# Mutating a nanobody against a ChsH2 OB-fold protein

The target is a bacterial ChsH2 C-terminal OB-fold domain-containing protein.

Target sequence: MSRRAPHLTHERTYFMSEENAASGPLPVVDFLKLPEGGDPFLEGHKCSSCDAVYLGERKACSKCGARGTIEATKLANTGTLYVYSIVHRSFPGIEVPYVSAIVDLDGGGTVKGNLINVEADPEKIEFGMPVEVVYKDALGRKDREGNSYLSYFFQPRS

Starting nanobody, numbered sequentially: QVQLVETGGGLVQAGGSLRLSCAASGNISILLLMGWFRQAPGKQRELVAAINDRGDTDYADSVKGRFTISRDNTKGSVYLQMNSLKPEDTAVYYCAAGSLYLLDDLWRYWGRGTQVTVSS

Computed backbone of the complex, before any changes:
């Protein structure tokens, strides 16, 4: 999907506020899908031959070698925490600490992202803990054209 | 989508200078972090310099004082001025960029690289 660059004077007719309802938030990555009239979701690509799941498109399965078996699939919104790291130092302009995580989604797909709504403390985070995907504004940041962005995060599932 | 294209590599004598340029095209307004990495044969790719959209910079210790990163936010371009070059600086240099919106994948976009060779 290609989105045309936002235009500050583009009057395409709808308002979430009076000034910018025309365009809603943009996704931060290609595999985050924002269907009209539906909820956001993560898209994967599943091999029908061996059930391997990838985030990017593939012509051939990297696991089993089959061709023509890769189909788009909607990834689950739940999973388990595989590994994490608490990042205490990063590039300028990035607030620390934050939790980088790798999550195994139910039904397939291993996805890297940030774990939020948890204290950044190893005594508060357990390997294998149940998590869910949430979709939120991307840290309150806008691009130079004023567009906001929707990102995905993981959080503990209660 | 963003595409990055490096130029300015080449062969230079030790002690000399080169200036690398990286042109970004596509949705360049999302590029809050840009930088340069390098990879010598048989070695891991390493960060050389990074710059954010406010002009704050970070450098590898091995290049501090010799290399300067700069950026033109309007053009979506990033530059690496390399002075006092040493044979150890010989590598393929890669432009990289990303969005601060994904803290777990800060370097999402990469160029194909440009060769820098420093002869002794």
């Amino acid at each position: 999907m290609s989105r045309r660059a936002p235009h500050l004077t583009h009057e395409r007719t709808y308002f979430m506020s009076e000034e910018n309802a025309a365009s809603g938030p943009l996704p931060v990555v290609d595999f985050l899908k924002l269907p009209e009239g539906g909820d956001p979701f993560l898209e994967g690509h599943k091999c029908s031959s061996c059930d391997a799941v990838y985030l990017g498109e593939r012509k051939a399965c990297s696991k089993c070698g089959a061709r023509g078996t890769i189909e788009a699939t909607k990834l689950a919104n739940t999973g388990t925490l595989y590994v994490y790291s608490i990042v205490h130092r990063s590039f300028p302009g990035i607030e620390v600490p934050y939790v980088s995580a790798i999550v195994d989604l139910d039904g397939g797909g291993t996805v890297k992202g940030n774990l939020i709504n948890v204290e950044a403390d190893p005594e508060k985070i357990e390997f294998g803990m149940p998590v869910e995907v949430v979709y939120k504004d991307a840290l309150g940041r806008k691009d130079r054209e004023g567009n906001s962005y929707l990102s995905y995060f993981f959080q503990p599932r209660s | 989508q963003v595409q990055l294209v490096e130029t300015g590599g080449g062969l230079v004598q030790a002690g000399g200078s080169l200036r690398l340029s990286c042109a970004a095209s596509g949705n360049i307004s999302i590029l809050l972090l840009m930088g340069w990495f390098r990879q010598a044969p048989g070695k891991q790719r390493e960060l050389v310099a990074a710059i954010n959209d406010r002009g704050d910079t970070d450098y590898a210790d091995s290049v501090k004082g010799r290399f300067t990163i700069s950026r033109d936010n309007t053009k979506g371009s990033v530059y690496l001025q390399m002075n006092s070059l040493k044979p150890e600086d010989t590598a393929v240099y890669y432009c990289a960029a990303g969005s601060l919106y994904l803290l777990d994948d800060l370097w999402r976009y990469w160029g194909r690289g440009t060769q820098v060779t420093v002869s002794s």

All structures and binding effects here are computed predictions, not experimental measurements.

## Design 1: Leu32Tyr and Leu103Ser

The binder's Leu32, in CDR1, rests against target Arg141. Leu103, in CDR3, contacts target Tyr98 and Leu139, and its backbone hydrogen-bonds to Tyr98.

The Leu32Tyr/Leu103Ser variant is predicted to keep about the same affinity, so the starting nanobody remains the working design. Tyr32 hydrogen-bonds to the backbone of target Pro92, and the Ser103 backbone to target Asn114. These bonds may offset the lost packing.

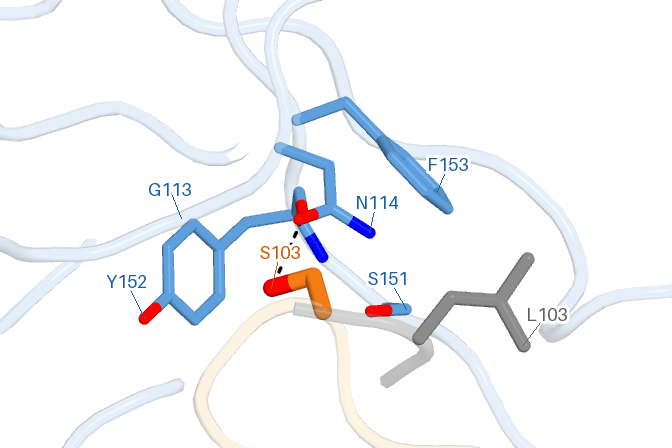
Leu103Ser near target Asn114 and Tyr152, with the old binder laid onto the new pose, the old side chain gray, the new one orange and target residues blue. The close-ups each come from a single predicted structure, whose polar contacts are dashed; only those that persist from model to model count as bonds in the text.

## Design 2: Ser29Ala, Arg54Tyr and Tyr101Glu

Binder Ser29 hydrogen-bonds to target Asp143, Arg54 grazes target Gly93, and Tyr101 lies against target Val28, Ala138, Arg141 and Tyr149.

In this binder, the three mutations reduce predicted binding and are dropped. The complex cannot be modelled reliably. One possible cause is that glutamate brings a charge to a largely nonpolar patch.

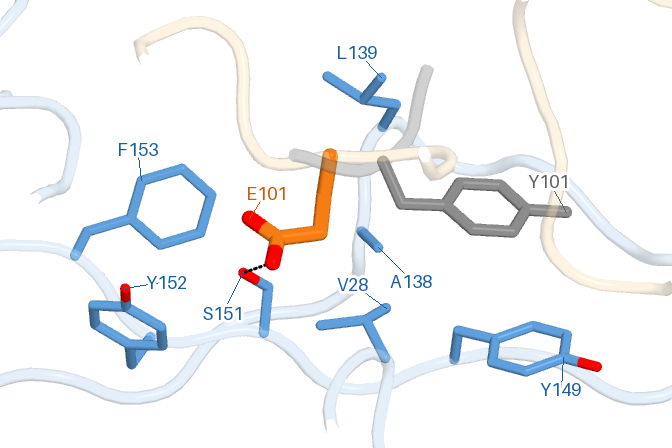
Tyr101Glu with target Val28, Ala138 and Tyr149.

## Design 3: Leu33Met, Tyr101Trp and Leu103Phe

Leu33, in the binder's CDR1, touches target Phe91. Tyr101 covers the patch around target Ala138, and Leu103 meets target Tyr98 and Leu139.

For this variant, computed affinity stays level with the working design, which is retained. Met33 and Trp101 keep their predecessors' partners, while Phe103 moves to target Gly113 and Asn114. These sites seem to accept other hydrophobic side chains, with no net benefit from the extra bulk.

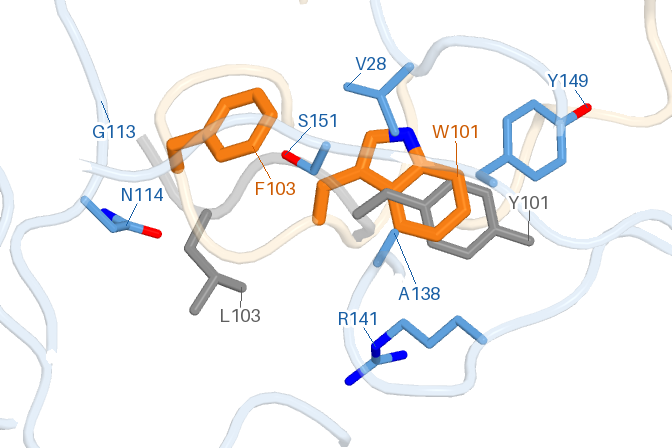
Tyr101Trp and Leu103Phe with target Val28, Asn114 and Tyr149.

## Design 4: Leu33Val

This mutation shortens binder Leu33, which sits against target Phe91.

With Leu33Val, the binder is expected to grip the target about the same, and the mutation is not kept. Valine still reaches Phe91, so a smaller hydrophobic group appears sufficient, even though binder Leu47 loses touch with that ring.

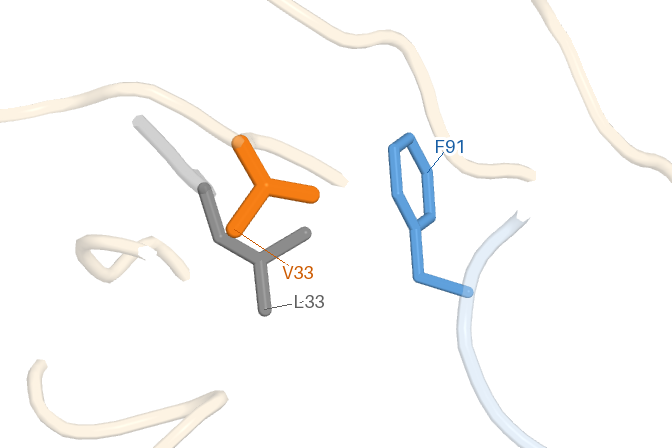
Leu33Val beside target Phe91.

## Design 5: Ser29Tyr, Leu33Phe and Asp104Ile

Binder Ser29 and Leu33 contact target Asp143 and Phe91, respectively. Asp104, in CDR3, hydrogen-bonds along the target strand formed by Lys112, Gly113 and Asn114.

The variant roughly keeps its modelled affinity, leaving the working design unchanged. Tyr29 shifts to target Arg144 and Glu145, and Phe33 to target Ile94. Ile104 stays against the strand without the hydrogen bonds; shedding the charge may compensate for their loss.

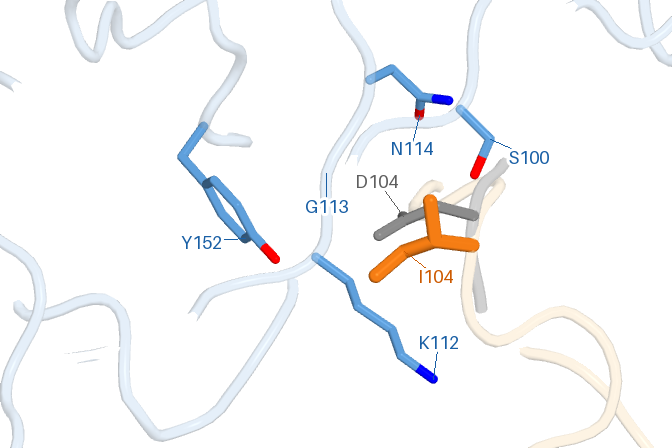
Asp104Ile with target Lys112, Gly113 and Asn114.

## Design 6: Tyr101Leu, Leu102Asp and Leu106Pro

All three positions lie in the binder's CDR3. Tyr101 occupies the target's Ala138 patch, Leu102 touches target Val28 and Tyr152, and Leu106 touches target Phe91 and Ile94.

Together, these mutations reduce predicted binding and are discarded. No dependable binding geometry emerges. Aspartate may be poorly suited to its nonpolar neighbors, or proline may distort the loop.

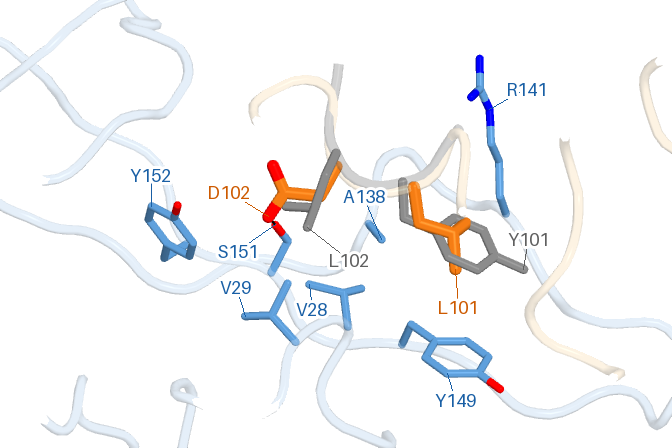
Tyr101Leu and Leu102Asp with target Val28, Tyr149 and Tyr152.

## Design 7: Ser29Arg and Tyr101Ala

Binder Ser29 hydrogen-bonds to target Asp143, while the Tyr101 ring spans target Val28, Ala138, Arg141 and Tyr149.

Computed affinity stays about level, and the working design stands. Arg29 forms a salt bridge with target Glu145, and Ala101 reaches only Val28. The salt bridge may balance the lost packing, or the ring may contribute less than its contacts suggest.

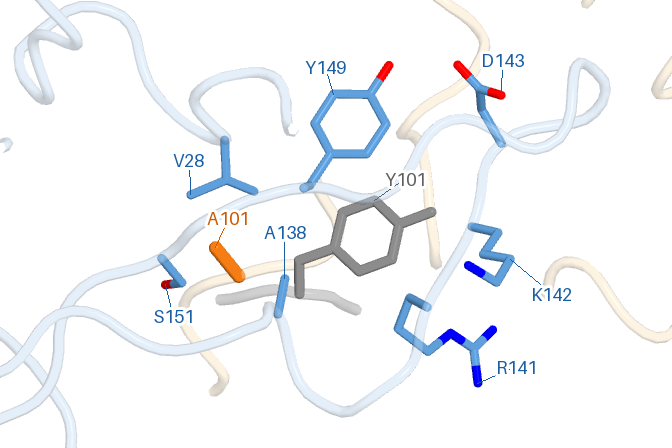
Tyr101Ala with target Val28, Arg141 and Tyr149.

## Design 8: Asp104Asn

Binder Asp104 lies against target Lys112 and Gly113, hydrogen-bonding to both and to Asn114. Asparagine has nearly the same shape but no charge.

With Asp104Asn, the binder is predicted to grip the target better, and this becomes the working design. Asn104 keeps the packing and hydrogen-bonds to the Lys112 backbone. The gain belongs to this mutation alone, probably because a neutral amide is easier to bury and can donate a hydrogen bond to a backbone carbonyl.

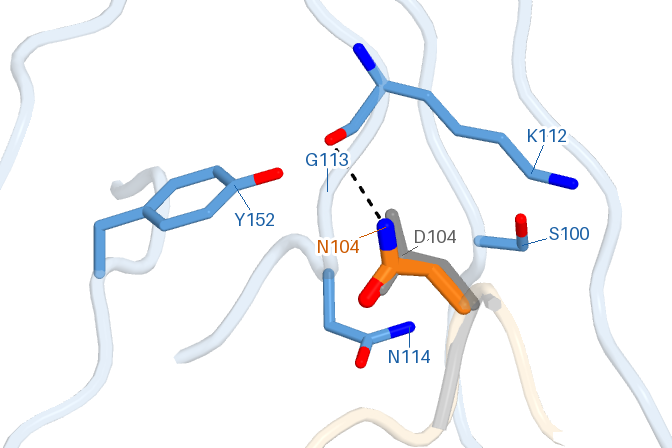
Asp104Asn with target Ser100, Lys112 and Gly113.

## Design 9: Ser29Pro, Leu102Ser and Leu103His

In the working design, Ser29 meets target Asp143 and Glu145, Leu102 only brushes target Val29 and Ser151, and Leu103 nestles among target Ile94, Tyr98 and Leu139.

The variant loses predicted affinity and is set aside. Its placement on the target is uncertain, so contacts cannot explain the loss. Proline may constrain CDR1, and replacing both leucines may leave CDR3 too polar.

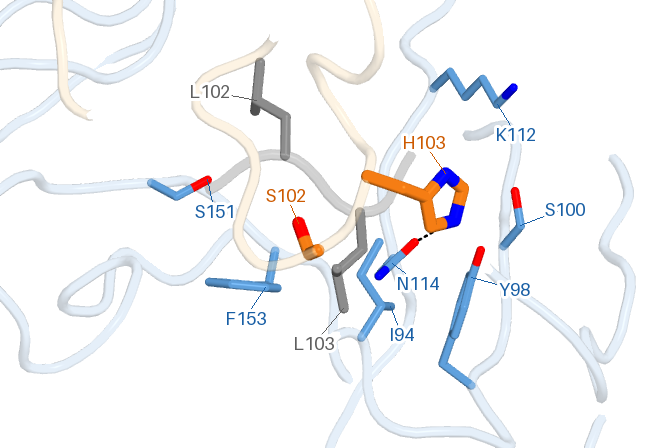
Leu103His and Leu102Ser with target Ile94, Tyr98 and Ser151.

## Design 10: Tyr101Leu, Leu102Asn and Asn104Val

Binder Tyr101 covers the target's Ala138 patch and now hydrogen-bonds to the backbone of target Asp143. Leu102 makes little contact, and Asn104 bonds to the backbone of target Lys112.

In this binder, the mutations boost modelled binding, and all three enter the working design. Leu101 contacts target Ala138, Arg141 and Tyr149, while Asn102 picks up target Val28. Val104 lies along the target strand, its backbone bonded to Lys112. CDR3 may fit better as a whole, but no single mutation can take the credit.

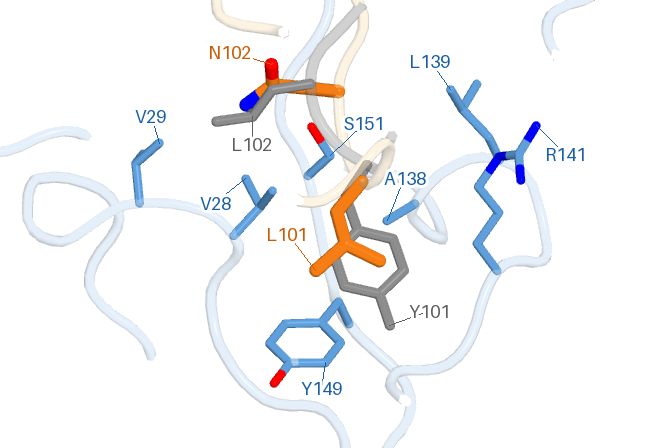
Tyr101Leu and Leu102Asn with target Val28, Ala138 and Arg141.

## Design 11: Leu101Met, Val104Asn and Trp107Tyr

In the binder's CDR3, Leu101 touches target Ala138, Arg141 and Tyr149, Val104 follows the target's Lys112 strand, and Trp107 leans on target Phe91.

For this variant, predicted affinity rises, making it the working design. Met101 extends its contacts to target Lys142 and Asp143, and Asn104 hydrogen-bonds to target Ser100 and Asn114. Tyr107 has no lasting partner, but binder Ala50, Asn52 and Asp56 in CDR2 now meet Phe91. Methionine's flexible reach and this CDR2 packing may both help.

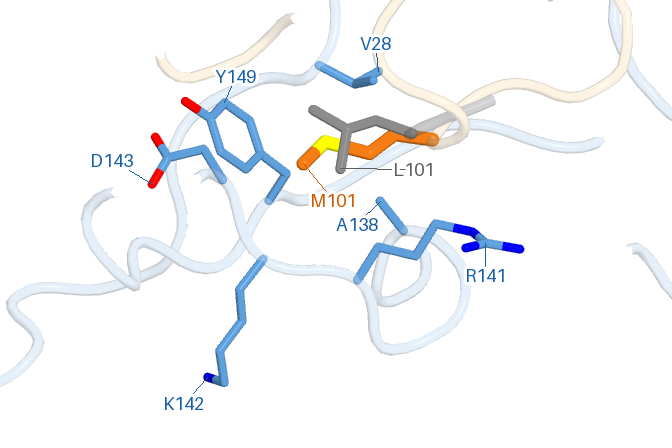
Leu101Met with target Arg141, Lys142, Asp143 and Tyr149.

## Design 12: Ile30Arg, Ser99Gly and Met101Leu

Binder Ile30 skims target Asp143 and Tyr149, and Ser99 skims target Arg141. Met101 lies along the target's Arg141 loop and against Tyr149.

With these mutations, the binder is expected to grip the target far worse, and none is kept. The model gives no trustworthy contacts to interpret. Glycine could loosen CDR3, and leucine could sacrifice methionine's reach.

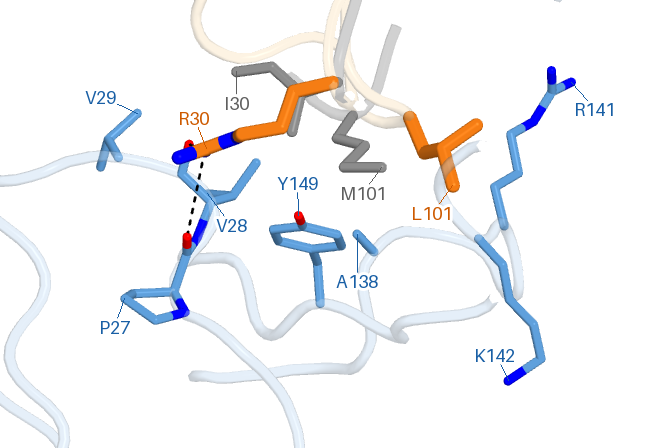
Met101Leu and Ile30Arg with target Val28, Arg141 and Tyr149.

## Design 13: Asn27Asp, Ser29Lys and Leu33Val

In the binder's CDR1, Asn27 lightly touches target Tyr149 and Leu33 contacts target Phe91. Ser29 sits against target Asp143 and Glu145, with a backbone-to-backbone hydrogen bond to Arg144.

The variant loses computed affinity, so the working design stays. Lys29 and Val33 preserve the old contacts, Asp27 has no stable partner, and binder Asp56 leaves Phe91. With other contacts gained nearby, these changes do not clearly explain the loss.

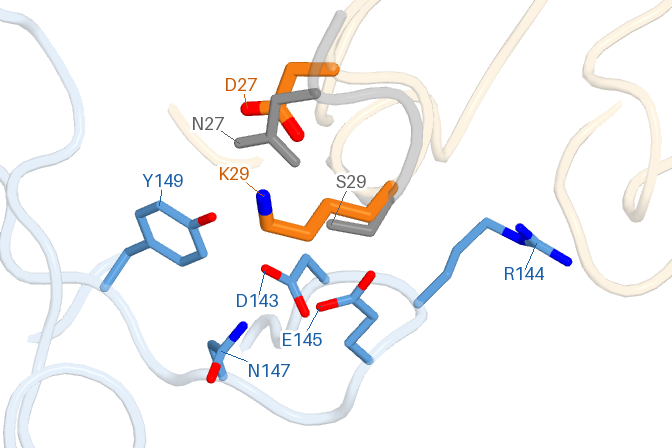
Ser29Lys and Asn27Asp with target Asp143, Arg144 and Glu145.

## Design 14: Asn27Ala, Ser29Thr and Ala50Leu

Binder Asn27 is at the edge of target Tyr149, and Ser29 pairs with the backbone of target Arg144. Ala50, in CDR2, touches target Phe91.

In this binder, the mutations sharply reduce predicted binding and are rejected. Ala27 makes no persistent contact, and Thr29 retains the backbone bond. Leu50 still meets Phe91, but binder Asp56 and Asp58 lose it. The larger leucine may crowd its neighbors off the ring, although its effect is not isolated.

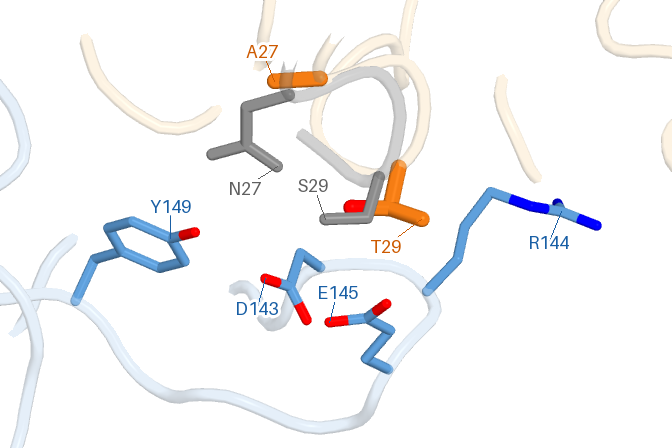
Ser29Thr and Asn27Ala with target Arg144, Glu145 and Tyr149.

## Design 15: Ile30Arg, Met101Leu and Asn104Asp

Binder Ile30 grazes target Asp143 and Tyr149, Met101 follows the target's Arg141 loop, and Asn104 hydrogen-bonds to target Ser100 and Asn114.

Modelled affinity falls relative to the working design, which is retained. Arg30 rests on Tyr149. Leu101 gains target Val28 but loses Lys142 and Asp143, while Asp104 bonds to the strand but not to Ser100. Shorter reach at 101 and the restored charge at 104 are plausible causes, the latter agreeing with Design 8.

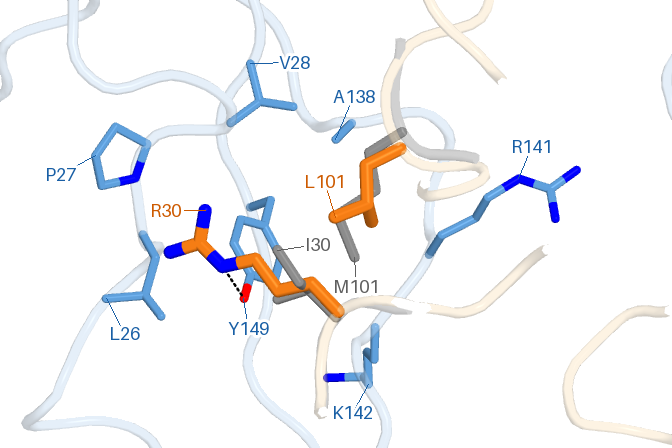
Met101Leu and Ile30Arg with target Ala138, Lys142 and Tyr149.

## Design 16: Met101Leu, Asn104Asp and Tyr107Gly

Binder Met101 engages the target's Arg141 loop and Asn104 its Lys112 strand, while Tyr107 has no consistent contact with the target.

This binder is predicted to grip far worse and is discarded. It shifts position, bringing Leu101 against target Ile94, Leu139 and Arg141, and breaking Ser29's backbone bond to target Arg144. New salt bridges, from Asp104 to target Lys112 and from Asp53 to target Arg141, apparently fail to compensate. Tyr107 may help shape CDR3 in a way glycine cannot.

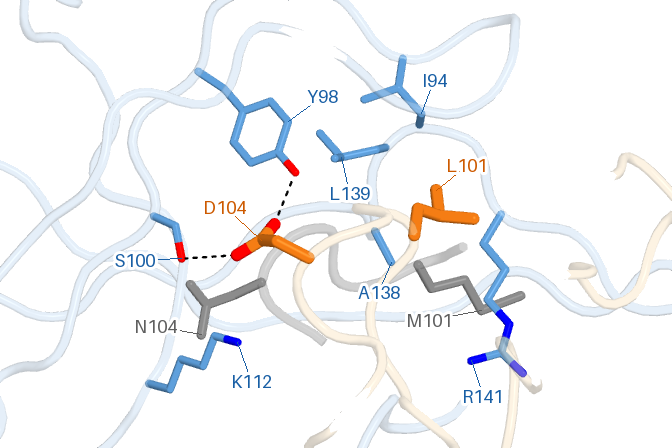
Met101Leu and Asn104Asp with target Ile94, Tyr98, Lys112 and Arg141.

## Design 17: Asp56Ile and Asn104Ser

Binder Asp56, in CDR2, lies against target Phe91. Asn104 touches target Lys112 and Gly113 and hydrogen-bonds to Ser100 and Asn114.

The Asp56Ile/Asn104Ser variant gains predicted affinity and becomes the working design. Ile56 keeps the Phe91 contact, Ser104 hydrogen-bonds to target Lys112, Gly113 and Asn114, and binder Ser29 regains its hydrogen bond to target Asp143. Isoleucine probably suits an aromatic ring better than aspartate does, and the small serine may fit the strand more closely. Their contributions cannot be separated.

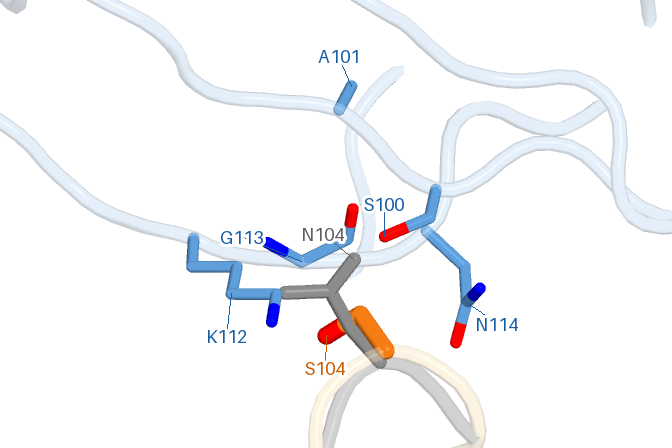
Asn104Ser with target Ser100, Lys112, Gly113 and Asn114.

## The final design

Design 17 is the best overall, with a confidently modelled interface and far better predicted binding than the starting nanobody. It carries Asp56Ile, Tyr101Met, Leu102Asn, Asp104Ser and Trp107Tyr.

Final sequence: QVQLVETGGGLVQAGGSLRLSCAASGNISILLLMGWFRQAPGKQRELVAAINDRGITDYADSVKGRFTISRDNTKGSVYLQMNSLKPEDTAVYYCAAGSLMNLSDLYRYWGRGTQVTVSS

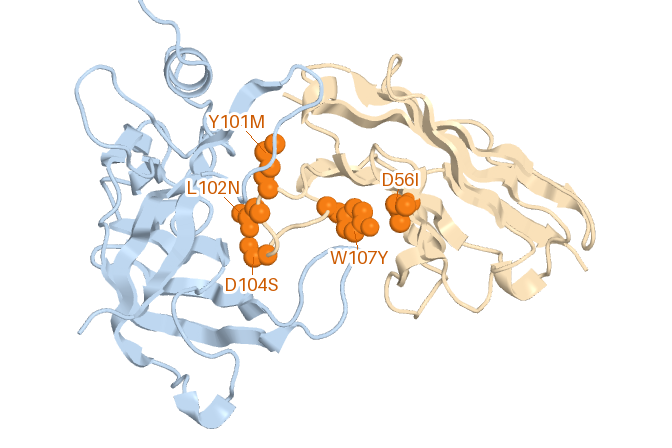
The final complex, with the target pale blue, the binder pale orange and side chains that differ from the start as orange spheres.

## What this target wants from a binder

The predictions favor an uncharged residue at binder position 104, against the target strand from Lys112 to Asn114. Asparagine improves on aspartate by itself, and valine and serine each appear in improved combinations. Nearby, they favor flexible, hydrophobic methionine at 101 along the target's Arg141 loop. Leu103 remains against target Ile94, Tyr98 and Leu139, though that position tolerates some change.

Around target Phe91, the favored binder offers a mostly nonpolar surface: a hydrophobic residue at 33, a small alanine at 50 and isoleucine at 56, joined by Asn52 and Asp58. In CDR1, it keeps a small, polar serine at 29 to hydrogen-bond with target Asp143 and Arg144.

The predictions argue against aspartate at binder position 104. More tentatively, since these mutations come only in combinations, they disfavor acidic residues at 101 or 102, arginine at 30, bulk at 50, proline at 29 or 106, and glycine at 99 or 107.